A binder at this site had to cover a surface of mixed chemistry, where acidic and basic side chains lay among small polar groups, a few hydrophobic residues and loop backbone. Burying such a surface costs the water that solvates it, and close packing or well-placed polar partners must repay that cost.

The target was a YbjN domain-containing protein from Desulfovibrionaceae, or possibly one domain of it: MTIEQIFQLLQAEGYLPRLDDDGDIVFKAQGRHVFASAQEDDPDFMRFFLDLYIDAGETSKAALLQAANHAQRKLKCVKSMLLRSDEDGFLIRLSVELFTDMATLSRCATRCIDILCTATHSVQKSITNDEQD

The starting binder had the sequence: GKVTLEELLKRLEKDGYAAIETADGEIYNVYFRKDKLHVAGADGIPVITDDIEKRLKELLKDSNATKFLN

Modelled complex:
Amino acid sequence: MTIEQIFQLLQAEGYLPRLDDDGDIVFKAQGRHVFASAQEDDPDFMRFFLDLYIDAGETSKAALLQAANHAQRKLKCVKSMLLRSDEDGFLIRLSVELFTDMATLSRCATRCIDILCTATHSVQKSITNDEQD
Amino acid sequence: GKVTLEELLKRLEKDGYAAIETADGEIYNVYFRKDKLHVAGADGIPVITDDIEKRLKELLKDSNATKFLN
Repeated sequence: MTIEQIFQLLQAEGYLPRLDDDGDIVFKAQGRHVFASAQEDDPDFMRFFLDLYIDAGETSKAALLQAANHAQRKLKCVKSMLLRSDEDGFLIRLSVELFTDMATLSRCATRCIDILCTATHSVQKSITNDEQD
Repeated sequence: GKVTLEELLKRLEKDGYAAIETADGEIYNVYFRKDKLHVAGADGIPVITDDIEKRLKELLKDSNATKFLN
């Protein structure tokens, strides 16, 4: 699938997509900015993703990685990547990655986006609960 | 702490969506799309309906929802 095909599919599903400076799709869903990308040399592959910045005061690295692992275990197609870890905080990317075609994605795009949003809530609630005595 | 229908409706009116957690730790996304209510659990498979109050009452009764996540 091309980025243009994914863009048109998201429009048909009622989202308001736009292209960012990197050529990825960005759109708003359930109060969040979600990204979609394709891979030109792998036309069967696409992903939905978003990034969370989490302040070091809110969690430990170990607790964050446990929260991310829990989300991956509970939800289909979820991948989490710790992109940056330093003294100030953590940048984690949550994604729903899939091999698909236009027909399958037309049926499943909203489902993939819902799963990504659930994964995000799962990580954020796990960090908040971990701050309890 | 149990989520009430009134609280859920106020959250949906304010934000256009709600994420709720059940007593069992399950998460439901609740939102409007194309003027229909969508309720989606962990598998992301939505229940889509025109009968908004009926579906929300069923969700709150069946899920034993305890708090909002958004």

All structures, and all judgments of whether binding rose, fell or held, came from computation rather than measurement. Each variant was compared with its parent, the best design up to that round.

In round 1, introducing Y17H and I27Q was predicted to lower binding. In the parent, Y17 on the binder's first strand packed against target Q30 and G31, while I27 on the second lay against the helical residues T118, H121, S122 and K125. The variant could not be placed reliably. A smaller ring and a polar amide may have covered these surfaces less well, although their effects were not separated. The starting design was kept.

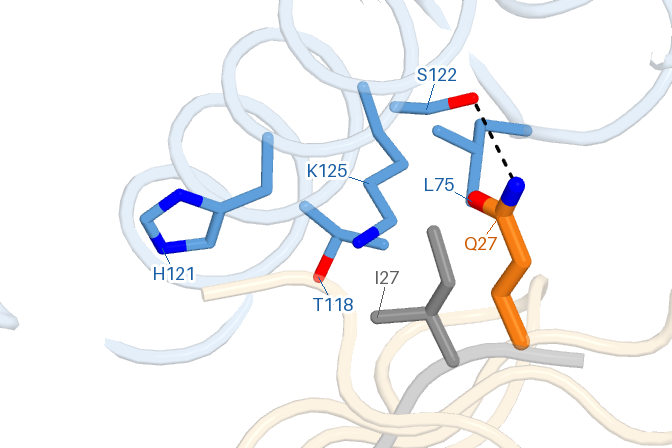
I27Q beside target T118, H121, S122 and K125, with the old side chain gray, the new one orange and target residues blue. In every panel, a dashed line is a polar contact in that particular model; the discussion ignores those that don't recur across predictions.

In round 2, G25E, D43E and L69I yielded a looser predicted binder and were discarded. Binder G25 had made a backbone hydrogen bond to target K125, and L69 had packed on H121 and K125. Loop residue D43 had formed a salt bridge with K76 and a backbone hydrogen bond to R111. No dependable pose emerged, so the loss of glycine's flexibility, the longer acid and the altered branching all remained possible causes.

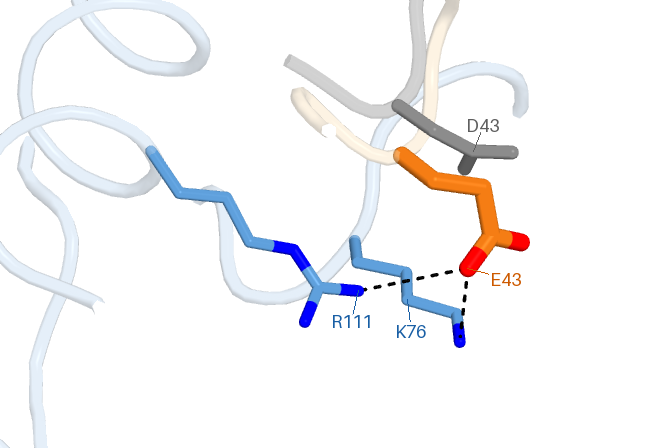
D43E with target K76 and R111.

In round 3, the model indicated that R33K and I45S left binding about intact. Binder R33 had engaged target E13 through a salt bridge and a hydrogen bond to its backbone, and I45 had packed on R111. Lysine retained the charge, whereas serine removed most of a nonpolar side chain. Neither original residue appeared indispensable, though the variant's pose was too uncertain to show why. The parent was unchanged.

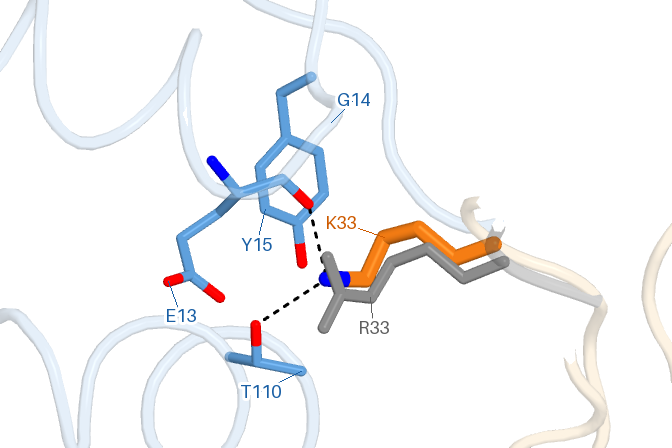
R33K near target E13, G14, Y15 and T110.

In round 4, the computed verdict on I45N with K67E was that binding worsened. The pair replaced the isoleucine against target R111 and reversed the charge of a fifth-strand lysine that had hydrogen-bonded to target N129. The new contacts could not be established. Since serine had been tolerated at binder position 45, loss of isoleucine alone seemed an insufficient explanation, leaving K67E or something specific to asparagine under suspicion. Neither was retained.

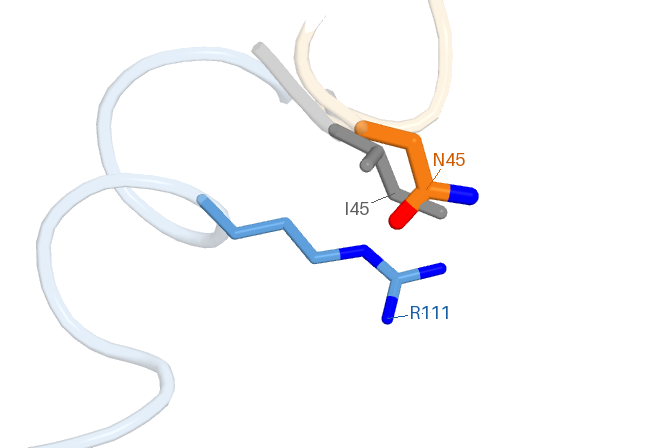
I45N next to target R111.

In round 5, the predicted interaction benefited from A23S and N29L. Binder loop position 23 made no steady target contact as either residue. On the second strand, N29 had packed on target Q30 and hydrogen-bonded to T118 and the backbone of D114. Leucine gave up those bonds and packed on D114, while binder R33 gained contact with T110. A nonpolar side chain may have been cheaper to bury here than an amide, though a contribution from A23S was not excluded. This variant became the parent.

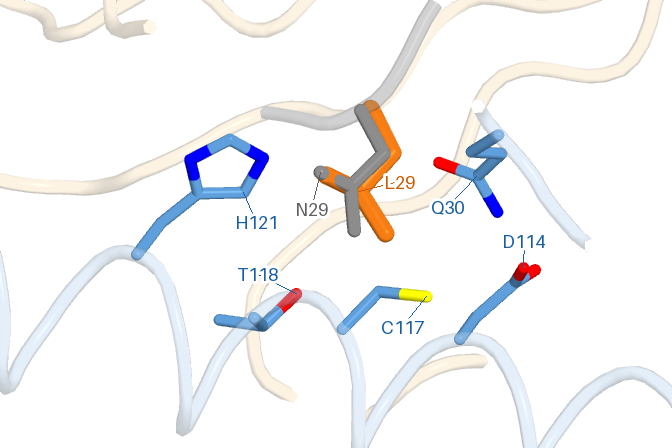
N29L among target Q30, D114, C117, T118 and H121.

In round 6, introducing A19R and H38Y was predicted to lower binding sharply. Binder A19, on the first strand, had packed against target H121, and H38, on the third, had only grazed T110. The model found no trustworthy arrangement for the variant. Arginine may have crowded a space suited to a methyl group, but the larger ring at position 38 could also have interfered. Both were dropped.

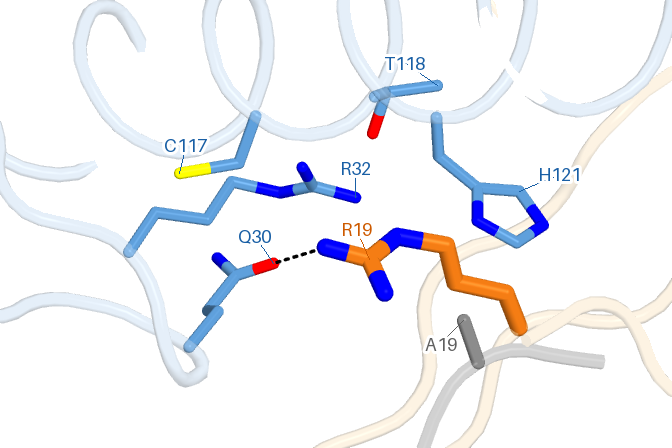
A19R with target Q30, R32, C117, T118 and H121.

In round 7, V3I and N64K yielded a binder computed to be roughly equivalent to the parent. Both lay in binder loops and lacked steady target contacts before and after, consistent with the neutral result. The salt bridge from binder D43 to target K76, absent in this parent, reappeared without evident benefit. The substitutions were not carried forward.

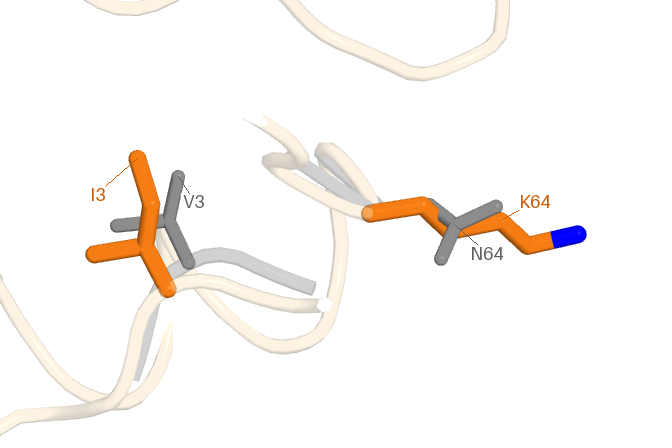
V3I and N64K, with no target residue close enough to be drawn.

In round 8, the model indicated that R33I and D43N greatly strengthened the interface. Binder R33 had made a salt bridge and a hydrogen bond with target E13, packed on Y15 and T110, and hydrogen-bonded to T110. Isoleucine instead packed along E13, G14 and Y15. At position 43, aspartate had offered only its backbone hydrogen bond to R111. Asparagine kept that bond, added hydrogen bonds to the backbone of target K74 and K76, and packed on L75 and K76. Binder I45 lost its contact with R111.

Unlike a carboxylate, an amide can donate hydrogen bonds, which plausibly suited the backbone of this target loop. Isoleucine may have covered its patch at a lower desolvation cost than arginine. The gain could not be divided between them, and both entered the parent.

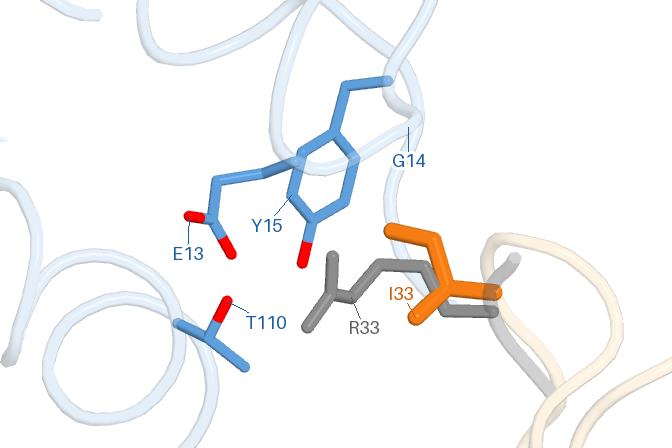
R33I against target E13, G14, Y15 and T110.

In round 9, the computed verdict on K10E, D51E and R55E was that binding improved. Positions 10 and 55 lay in the binder's helices and 51 in a loop, and none contacted the target steadily in either design. Binder Y31 ceased to pack on target Q30, but the contacts did not explain the gain. Added negative charge might have complemented the site's basic residues at a distance, or affected the binder's own fold. All three were carried forward.

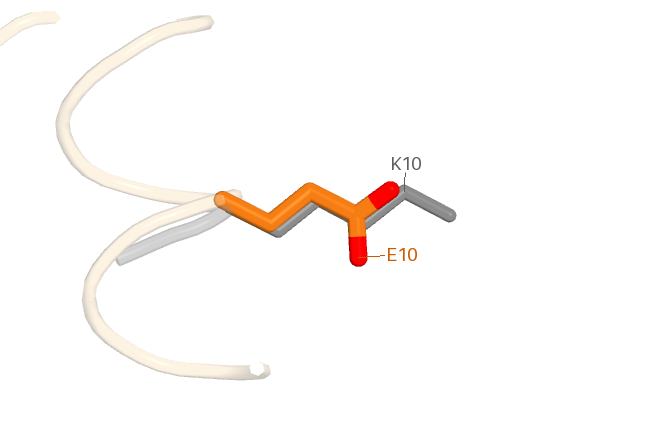
K10E, with no target residue within drawing range.

In round 10, the predicted interaction suffered severely from Y17M and K67L, and the parent was kept. Binder K67 no longer had a steady target partner, whereas Y17 still packed on target Q30 and G31. The variant had no reliable pose. Flexible methionine may have been a poor replacement for a flat ring against glycine, though K67L could have contributed indirectly.

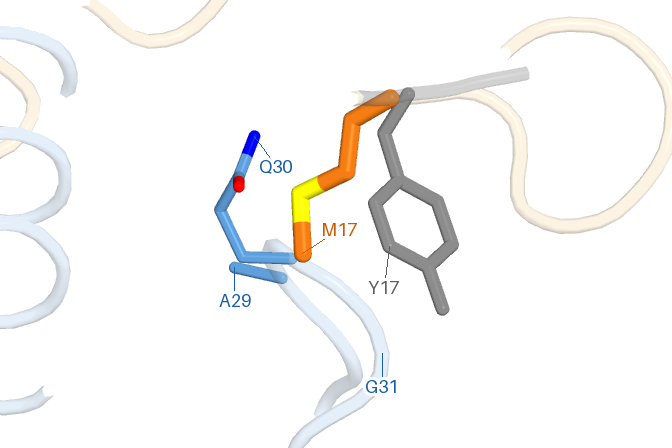
Y17M laid onto the parent's pose, near target A29, Q30 and G31.

In round 11, introducing L59F, N64K and T66K was predicted to lower binding substantially. These positions, in the binder's second helix, a loop and the fifth strand, had no steady target contacts, and the variant could not be positioned with confidence. Because N64K had been tolerated in an earlier parent, disturbance of the fold by the other two seemed plausible. None was adopted.

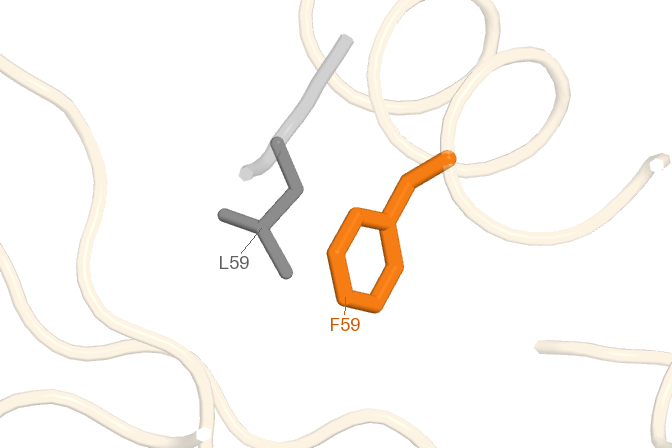
L59F laid onto the parent's pose, with no target residue near enough to appear.

In round 12, L59F, T66K and N70Q yielded a much looser predicted binder and were set aside. Positions 59 and 66 still made no steady target contact. The binder's terminal N70 had brushed target R32 and H121, whereas glutamine brushed only H121. Binder H38 gained a hydrogen bond to target D114, and I27 lost its packing on K125. These shifts suggested altered seating but hardly accounted for so large a loss.

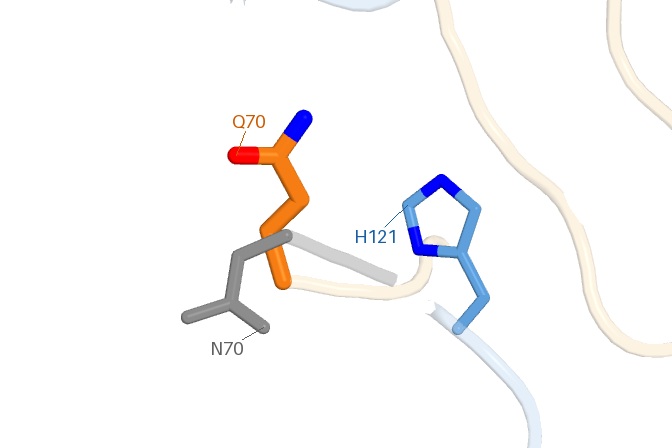
N70Q beside target H121.

In round 13, the model indicated that T66K and N70Q greatly weakened the interface, so the parent stood. No credible pose was obtained, and the parent's light contacts at position 70 explained little. L59F was evidently not required for a large loss. Removing a β-branched threonine might have destabilized the binder's fifth strand, but N70Q remained a candidate too.

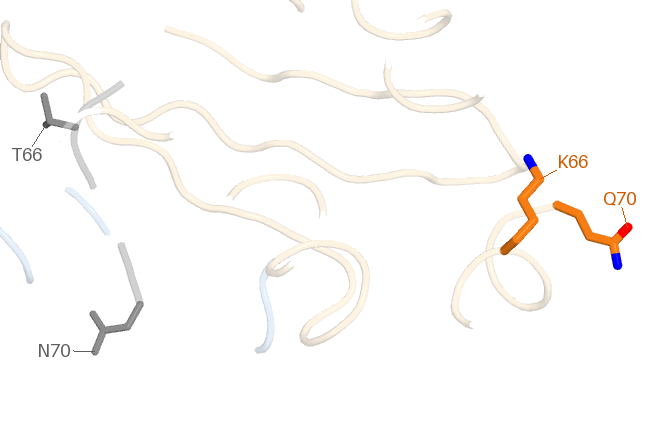
N70Q and T66K laid onto the parent's pose, with no target residue close enough to be drawn.

In round 14, the computed verdict on N64K with N70Q was that binding worsened markedly. The variant's placement was uncertain, and it was discarded. The earlier tolerance of N64K pointed tentatively to N70Q, despite the asparagine's marginal contact with target R32 and H121. N70Q could not explain round 11, however, so the binder's C-terminal region appeared sensitive at more than one position.

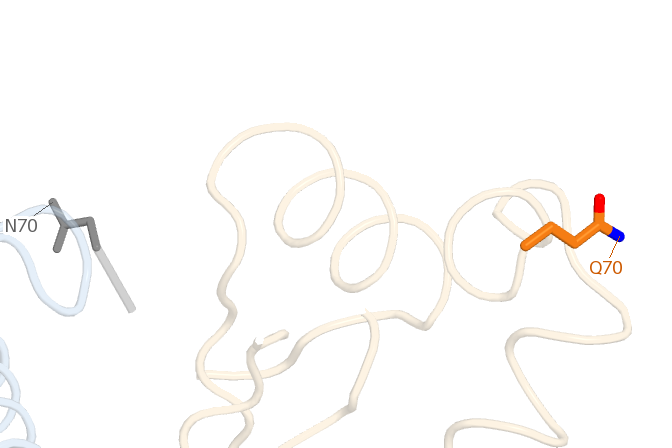
N70Q laid onto the parent's pose, with no target residue in drawing range.

In round 15, the predicted interaction suffered heavily from Y17R and N43S, and neither was kept. The pair removed the binder's ring from target Q30 and G31 and its amide from the K74–K76 loop. No reliable pose showed what replaced those contacts. Serine may have been too short to bridge the loop's backbone groups, and arginine a poor match for the flat patch.

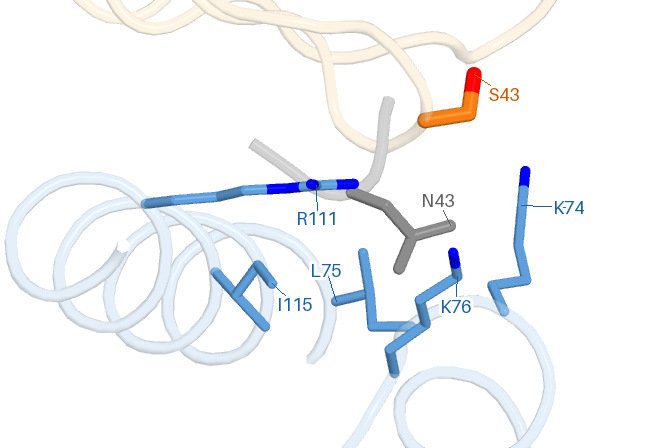
N43S laid onto the parent's pose, near target K74, L75, K76, R111 and I115.

In round 16, introducing Y17H and V30S was predicted to lower binding steeply, leaving the parent in place. Binder Y17 had packed on target Q30 and G31, while binder V30, on the second strand, had made only glancing contact with Q30. The variant's pose was unresolved. Histidine offered less ring surface, and serine may have weakened the sheet by replacing a strand-favoring valine.

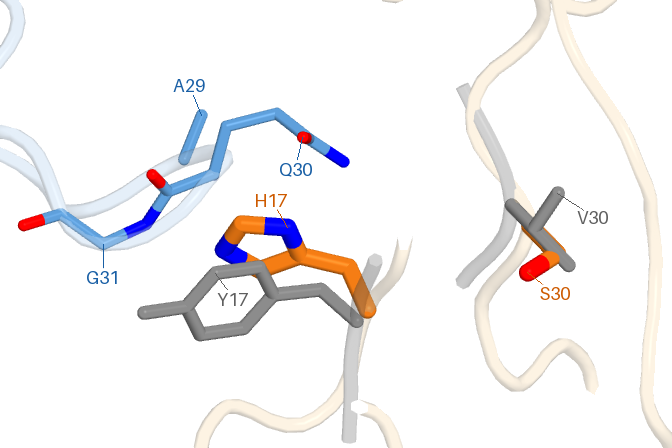
Y17H and V30S laid onto the parent's pose, near target A29, Q30 and G31.

The best design overall was that of round 9, carrying K10E, A23S, N29L, R33I, D43N, D51E and R55E. It had a confidently modelled interface and was predicted to bind far better than the starting design.

Its sequence was: GKVTLEELLERLEKDGYAAIETSDGEIYLVYFIKDKLHVAGANGIPVITDEIEKELKELLKDSNATKFLN

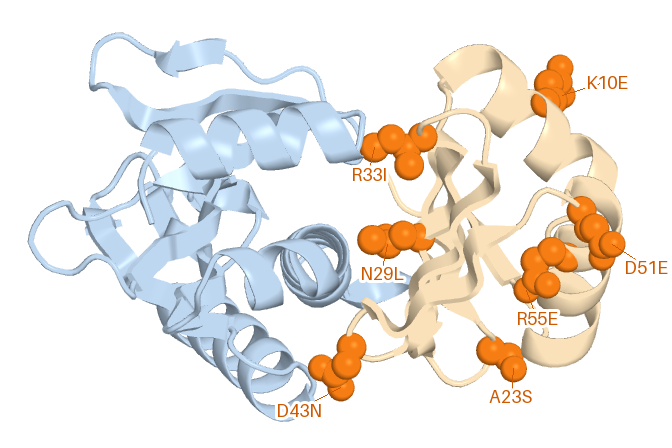
The final complex, with the target pale blue, the binder pale orange and side chains that differ from the start as orange spheres.

The predictions favored a binder that covered the target's D114–K125 helical face with mostly nonpolar side chains. Binder I27 lay against T118, H121, S122 and K125, L29 against Q30 and D114, and L69 against H121 and K125. The small A19 and A40 fitted against H121 and D114, respectively, and Y31 both packed on and hydrogen-bonded to D114.

At the target's loops, the predictions favored tyrosine at binder position 17 over Q30 and G31, a branched hydrophobe at 33 along E13–Y15, and a neutral amide at 43 for the K74–K76 backbone. Binder E21 and E26 supplied salt bridges to target K125 and K74. Further hydrogen bonds ran from the binder's A18 and G25 backbone to Q30 and K125, and from binder K34 to the backbone of target A12. Glutamates at binder positions 10, 51 and 55, away from the interface, were favored as a group.

The predictions disfavored variants that replaced Y17, made position 27 polar, enlarged positions 19 and 38, lengthened or shortened residue 43, or carried T66K or N70Q. Because every substitution was tested alongside others, these preferences remained inferences about individual positions.